Tuning a minibinder against a Clostridiales protein

The target was a putative Se/S carrier protein-like domain-containing protein from a Clostridiales bacterium: MENIIAVFNNRSHTMQFASYLKRMGVRCKTINTPRELSVSCGISAIFPYANLKQAKFILDRYRFSSFVKFYLIYTNGVFKKYQPL

The starting design was a 94-residue helical minibinder: MTLEELLEEFEKAKDTDAEKAMEANVKIFDYLEENVGFTDEETDEEAEKFREKVEKEASSEEALERYYNSAEKSIFSKFSIELARAIVAKVLAQ

The two are predicted to dock like this:
Amino acid sequence: MENIIAVFNNRSHTMQFASYLKRMGVRCKTINTPRELSVSCGISAIFPYANLKQAKFILDRYRFSSFVKFYLIYTNGVFKKYQPL
Amino acid sequence: MTLEELLEEFEKAKDTDAEKAMEANVKIFDYLEENVGFTDEETDEEAEKFREKVEKEASSEEALERYYNSAEKSIFSKFSIELARAIVAKVLAQ
């Protein structure tokens, strides 16, 4: 799944955020955070761009203190791009 | 509100009021924890079972994609609605 990555500094927060999205029926998975997006190795949530409103709603409702940023992820062949949102 | 009423609110709002639909959806899962004693772990397990069933039973990759994709006027997919229905139905049958 390649669309939006939500970066957190806390693994438990990533897992909770992903769980809440899955309950809304969003195709959300966890991935190792790309090194381009984090100063440390970690786990991030990845989900479709179409579900950004659900992600923002969950983020606002449950207030994850370790949230860093959303990035738009898109590929052009084997080349990945990360655009901060 | 009852669990059935929350599900009705979610279904009514899904195509017309995205924020109301999201609130109703989240309230369903809050209700399960607060009033039924259905833990987050039990909820997540049931959600995963439903997803696995849908993916196993899909007639094609194209059918599965349409199931997960929202209608033009809605941010909620058919999968989202049926997931909520399935979890509510499981709880009400107990």

The site on the target combined a helix bearing Ser19, Lys22, Arg23 and Met24, the loop after it with Gly25 and Arg27, and a second helix running from Lys53 to Tyr62. The binder met the target's arginines with acidic side chains and covered its Met24 and Phe57 with largely nonpolar ones. All structures and binding effects here were computed, not measured. Each mutant was built on the incumbent, the best design so far, and compared with it.

Changing the binder's Ala71 to Ser was predicted to leave binding about the same. Neither side chain made lasting contact with the target from this loop, so the added hydroxyl had no partner there. The starting design remained the incumbent.

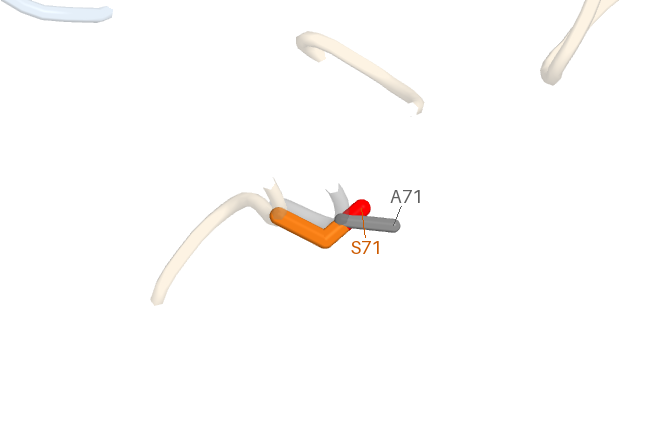
Ala71 to Ser, with no target residue near enough to draw; close-ups show old side chains in gray, new ones in orange and target residues in blue. Each close-up shows one of several predicted models, with close polar atoms joined by dashes; the text goes by what most predictions agree on, which may be fewer bonds.

A mutant combining Asp30 to Glu, Asp44 to Glu and Ile75 to Val was predicted to bind about as well, and was not kept. In helix 2, the longer Glu30 retained a salt bridge to the target's Arg61 and added a hydrogen bond to Tyr62. In helix 3, position 44 traded the target's Ser19 and Arg23 for a salt bridge to Lys22, while the binder's Glu33 picked up Arg23. Val75, in a loop, preserved isoleucine's contacts with the target's Lys53 and Gln54.

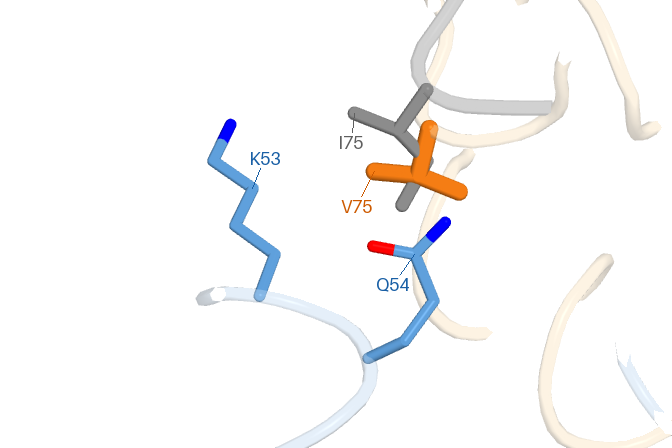
Ile75 to Val beside the target's Lys53 and Gln54.

Together, Ile75 to Met, Phe76 to Arg and Phe79 to Leu were predicted to diminish binding sharply. The original side chains had lain against the target's Lys53, Gln54, Met24 and Gly25, and the mutant could not be placed reliably. Putting a charge beside Met24 in an already positive site may have hurt, but the three effects could not be separated.

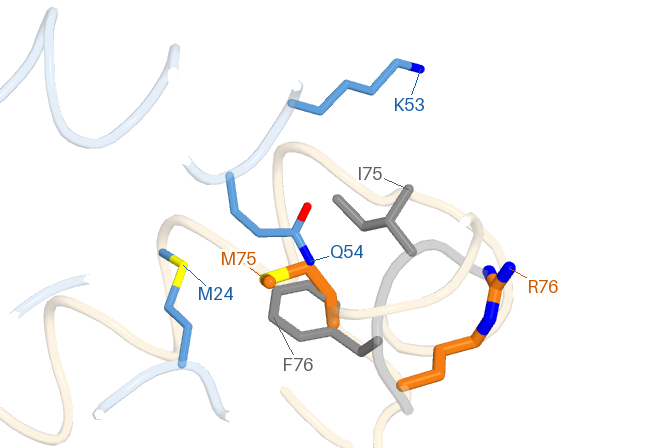
Ile75 to Met and Phe76 to Arg, overlaid on the earlier pose with the target's Met24, Lys53 and Gln54.

The combination of Asp44 to Glu, Ser70 to Pro and Ile75 to Val was predicted to boost binding, and all three were carried forward. Glu44 and Val75 behaved as before, and Glu33 again paired with the target's Arg23. Pro70 rested against the target's Ala50, which serine had not engaged. The binder's Ser80 gained a hydrogen bond to the target's Gly25 backbone, while Thr43 drew away from Arg23. Proline can stiffen a loop and offer a nonpolar surface, making it a plausible contributor, though it was never tested alone.

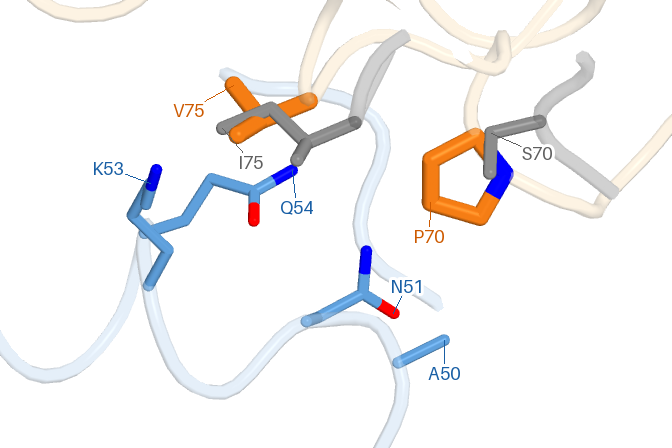
Ile75 to Val and Ser70 to Pro with the target's Ala50, Asn51, Lys53 and Gln54.

With Glu19 to Gln, Glu33 to Met and Pro70 to Asp, the binder was predicted to bind far worse. Position 19 only grazed the target's Phe57 either way. Met33 could not sustain the salt bridge to Arg23, Asp70 lost touch with Ala50, and Val75 slipped off Lys53. Giving up both a charge pair and the loop's nonpolar contacts probably explained the drop.

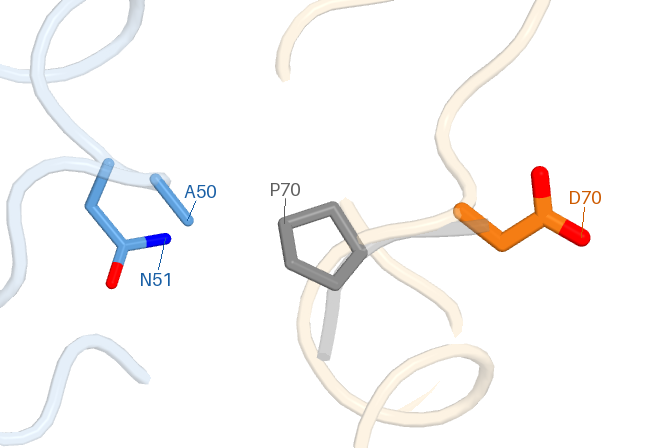
Pro70 to Asp near the target's Ala50 and Asn51.

Ser80 to Gly, alone in helix 5, was predicted to improve binding and produced a new incumbent. Serine had hydrogen-bonded to the backbone of the target's Met24 and Gly25, whereas glycine merely brushed them. The contacts did not explain the gain. Perhaps removing the side chain let the helix settle more comfortably against this tight turn.

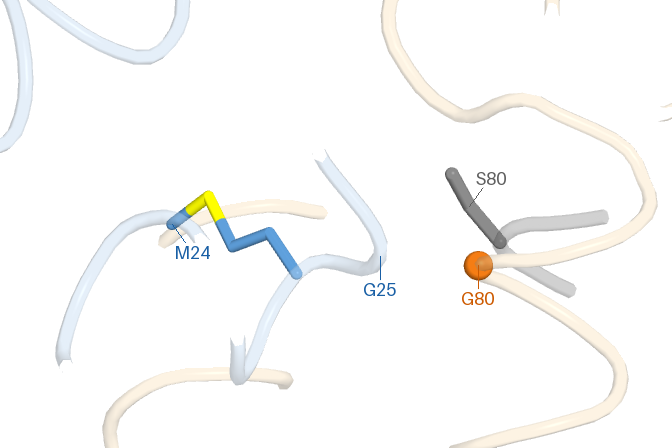
Ser80 to Gly facing the target's Met24 and Gly25.

Much worse binding was predicted for Glu19 to Gln, Phe29 to Leu and Glu65 to Arg, a mutant with no dependable docked arrangement. Phe29 had leaned against the target's Arg23, and Glu65, in helix 4, had paired with Arg27. Setting one arginine opposite another was a likely problem, although the lost aromatic ring could also have mattered.

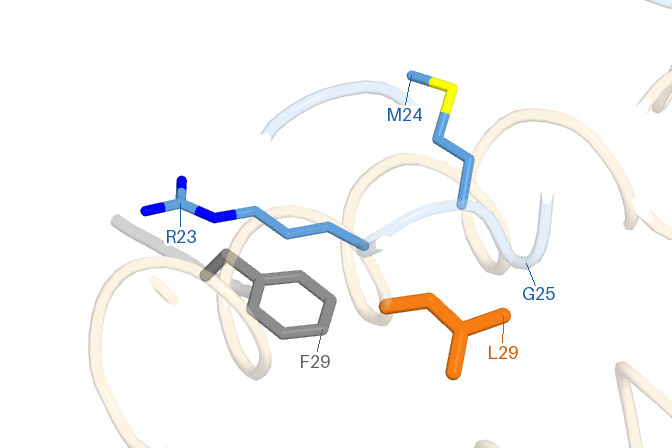
Phe29 to Leu, overlaid on the earlier pose with the target's Arg23, Met24 and Gly25.

Glu33 to Asp, Glu44 to Trp, Glu65 to Asp and Phe76 to Tyr were together predicted to diminish binding greatly, and the mutant's position was uncertain. The three glutamates had formed salt bridges with the target's Arg23, Lys22 and Arg27, respectively. Aspartate keeps the charge but has less reach, and tryptophan swaps it for bulk. Tyrosine also added a polar group to the ring that had covered the target's Met24.

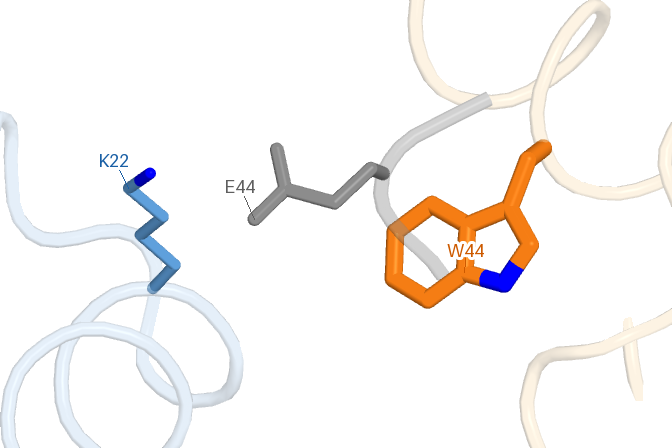
Glu44 to Trp, overlaid on the earlier pose with the target's Lys22.

The mutant carrying Val26 to Ser, Phe29 to Met and Tyr68 to Ala was predicted to bind much worse, with no trustworthy model of the complex. The original residues had lain against the target's Arg61, Arg23 and Arg27, respectively. Arginine has a greasy stem and a flat tip that suit nonpolar and aromatic neighbors, so the substitutions may have stripped away useful packing.

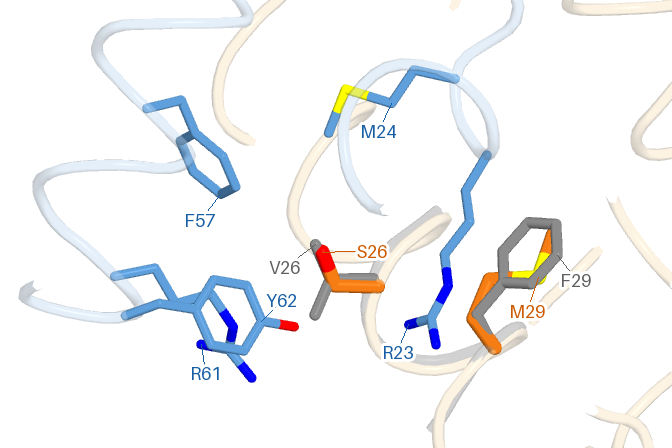
Val26 to Ser and Phe29 to Met, overlaid on the earlier pose with the target's Arg23, Met24, Phe57, Arg61 and Tyr62.

Asp30 to Glu, Asp40 to Glu, Tyr68 to Leu and Ser77 to Val also brought a steep predicted decline, and the binder's placement was unresolved. Glu30 had been tolerated earlier, which cast suspicion on the others. Lengthening Asp40 might have disturbed its salt bridge to the target's Arg23, leucine removed the ring beside Arg27, and valine added bulk near Gly25.

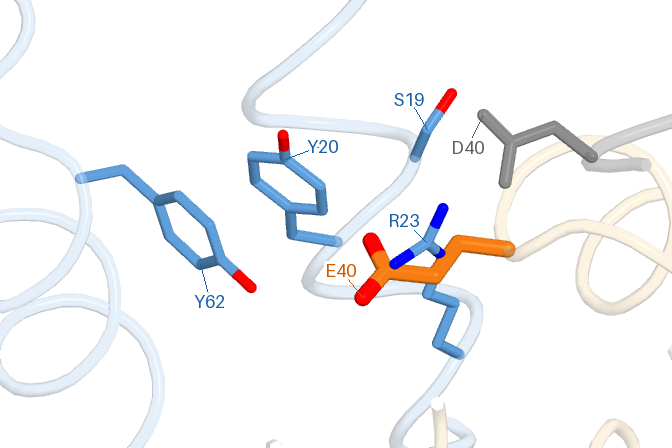
Asp40 to Glu, overlaid on the earlier pose with the target's Ser19, Tyr20, Arg23 and Tyr62.

Asn25 to Glu was predicted to diminish binding severely all by itself. This helix 2 asparagine had nestled against the target's Met24, and the mutant found no convincing fit. A longer, charged side chain was probably hard to bury beside methionine, even on a positively charged target.

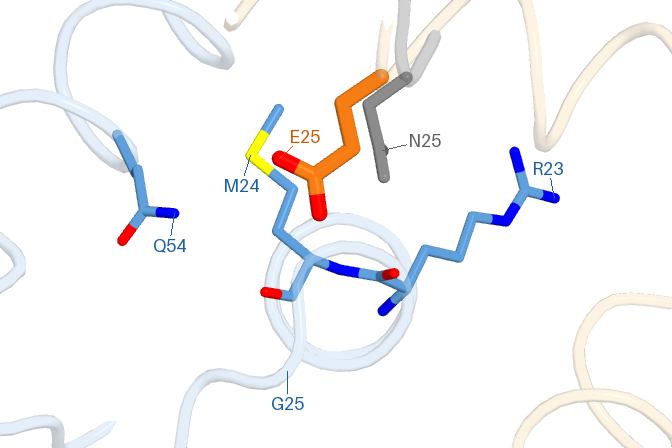
Asn25 to Glu, overlaid on the earlier pose with the target's Arg23, Met24, Gly25 and Gln54.

For Asn69 to Ser, predicted binding hardly changed, and the incumbent stayed. The loop asparagine had only skimmed the target's Arg27, and serine made no lasting contact. The binder did shift: its Ala18 and Glu19 met the target's Phe57, while its Glu23 left that ring and Asn25 left Met24. These exchanges apparently balanced out.

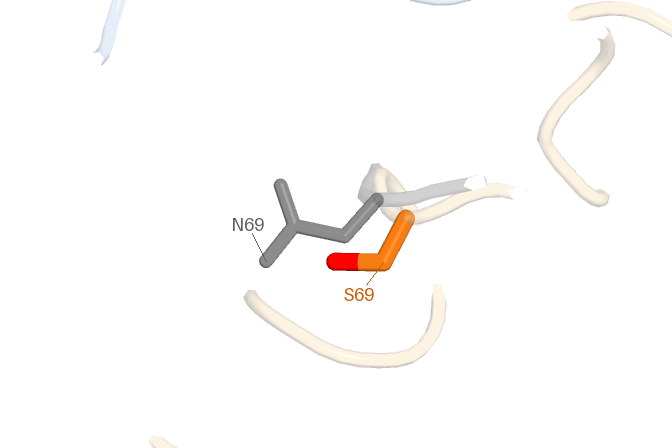
Asn69 to Ser, with the old binder overlaid on the new pose and no target residue near enough to draw.

A mutant with Val26 to Ile, Val75 to Ile, Phe76 to Glu and Ser77 to Ala was predicted to bind far worse. Position 26 moved from the target's Arg61 to Phe57 and Tyr62, Ile75 lost Lys53 and Gln54, and Ala77 no longer reached Gly25. The binder's Glu65 also lost its salt bridge to Arg27. Isoleucine had fitted at 75 in the starting design, so a likelier culprit was Glu76, which held a charge against the target's Met24.

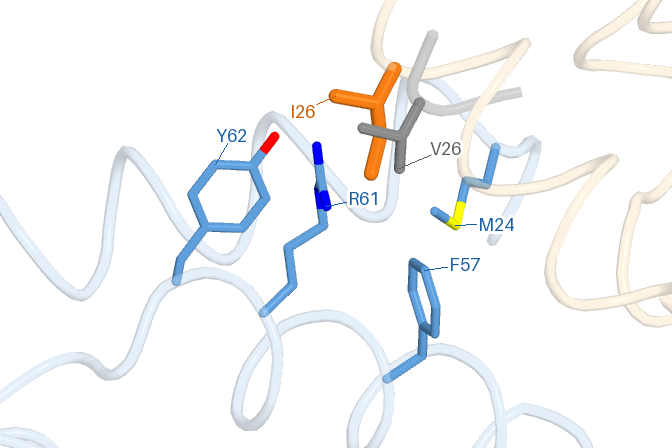
Val26 to Ile with the target's Met24, Phe57, Arg61 and Tyr62.

Met22 to Leu, Phe29 to Tyr and Glu44 to Asp were predicted to make little difference, and were not retained. The binder shifted, with Leu22 touching the target's Phe57, Ile58 and Tyr62 where methionine had touched Met24, Gln54 and Phe57. Tyr29 still lay against Arg23, and Asp44 still paired with Lys22. Preserving each side chain's chemical character may have made the move tolerable.

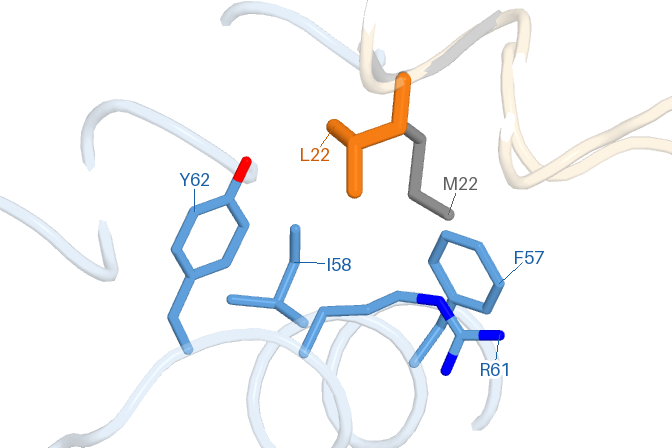
Met22 to Leu, with the old binder overlaid on the new pose beside the target's Phe57, Ile58, Arg61 and Tyr62.

Predicted binding fell steeply with Glu23 to Leu, Phe29 to Val, Glu44 to Arg and Phe76 to Ile, and no reliable complex emerged. The binder's Glu23 had touched the target's Phe57. The other substitutions removed rings from beside the target's Arg23 and Met24 and turned the partner of Lys22 positive, any of which could have contributed.

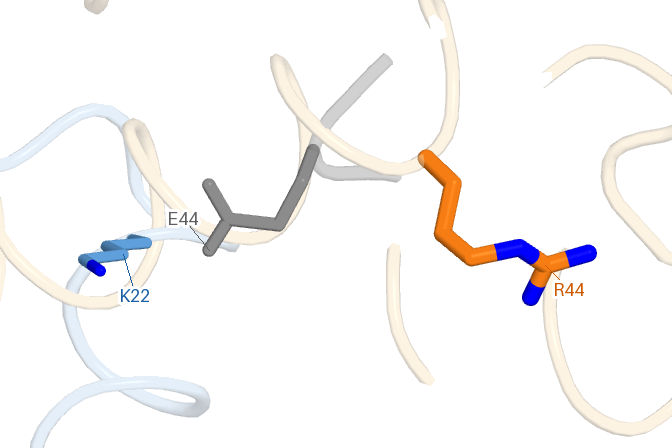
Glu44 to Arg, overlaid on the earlier pose with the target's Lys22.

Thr2 to Ser, Asp30 to Glu, Thr43 to Leu and Glu45 to Lys were jointly predicted to boost binding, and this mutant became the incumbent. Leu43, in helix 3, lay against the target's Lys22 and Arg23, where threonine had only grazed Arg23. Glu30 again engaged both Arg61 and Tyr62, and the binder's Asn25 gained a hydrogen bond to the target's Arg23 backbone. Positions 2 and 45 stayed clear of the target. Leucine's cover for the two basic stems offered a reasonable explanation, but no substitution was isolated.

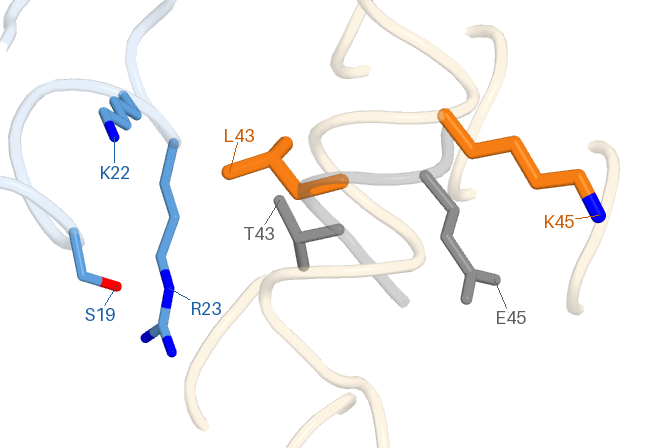
Thr43 to Leu and Glu45 to Lys with the target's Ser19, Lys22 and Arg23.

That mutant was the best overall, with a confidently modelled interface and far better predicted binding than the start. It carried Ser2, Glu30, Leu43, Glu44, Lys45, Pro70, Val75 and Gly80: MSLEELLEEFEKAKDTDAEKAMEANVKIFEYLEENVGFTDEELEKEAEKFREKVEKEASSEEALERYYNPAEKSVFSKFGIELARAIVAKVLAQ

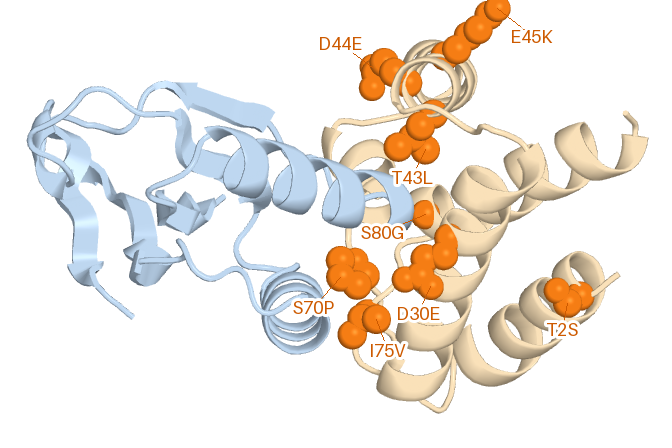
The final complex, with the target pale blue, the binder pale orange and side chains differing from the start as orange spheres.

The predictions favored a binder that gave the target's arginines both acidic partners and nonpolar cover. Arg23 took the binder's Glu33 and Asp40 for charge, with an aromatic ring at 29 and Leu43 for packing. Arg61 took Glu23, Glu30 and Val26, and Arg27 took Glu65, Tyr68 and a hydrogen bond from Asn69, which proved replaceable. Around the target's Met24, Gly25 and Phe57, the favored binder residues were uncharged: Met22, Asn25, Phe76, Phe79 and a minimal Gly80. The binder's Pro70 and Val75 supplied compact nonpolar contacts at the target's Ala50, Lys53 and Gln54.

The clearest thing to avoid was a negative charge at binder position 25. Mutants with several substitutions also argued, less directly, against charge at 76, arginine at 44 or 65, and losing the rings at 29 and 68.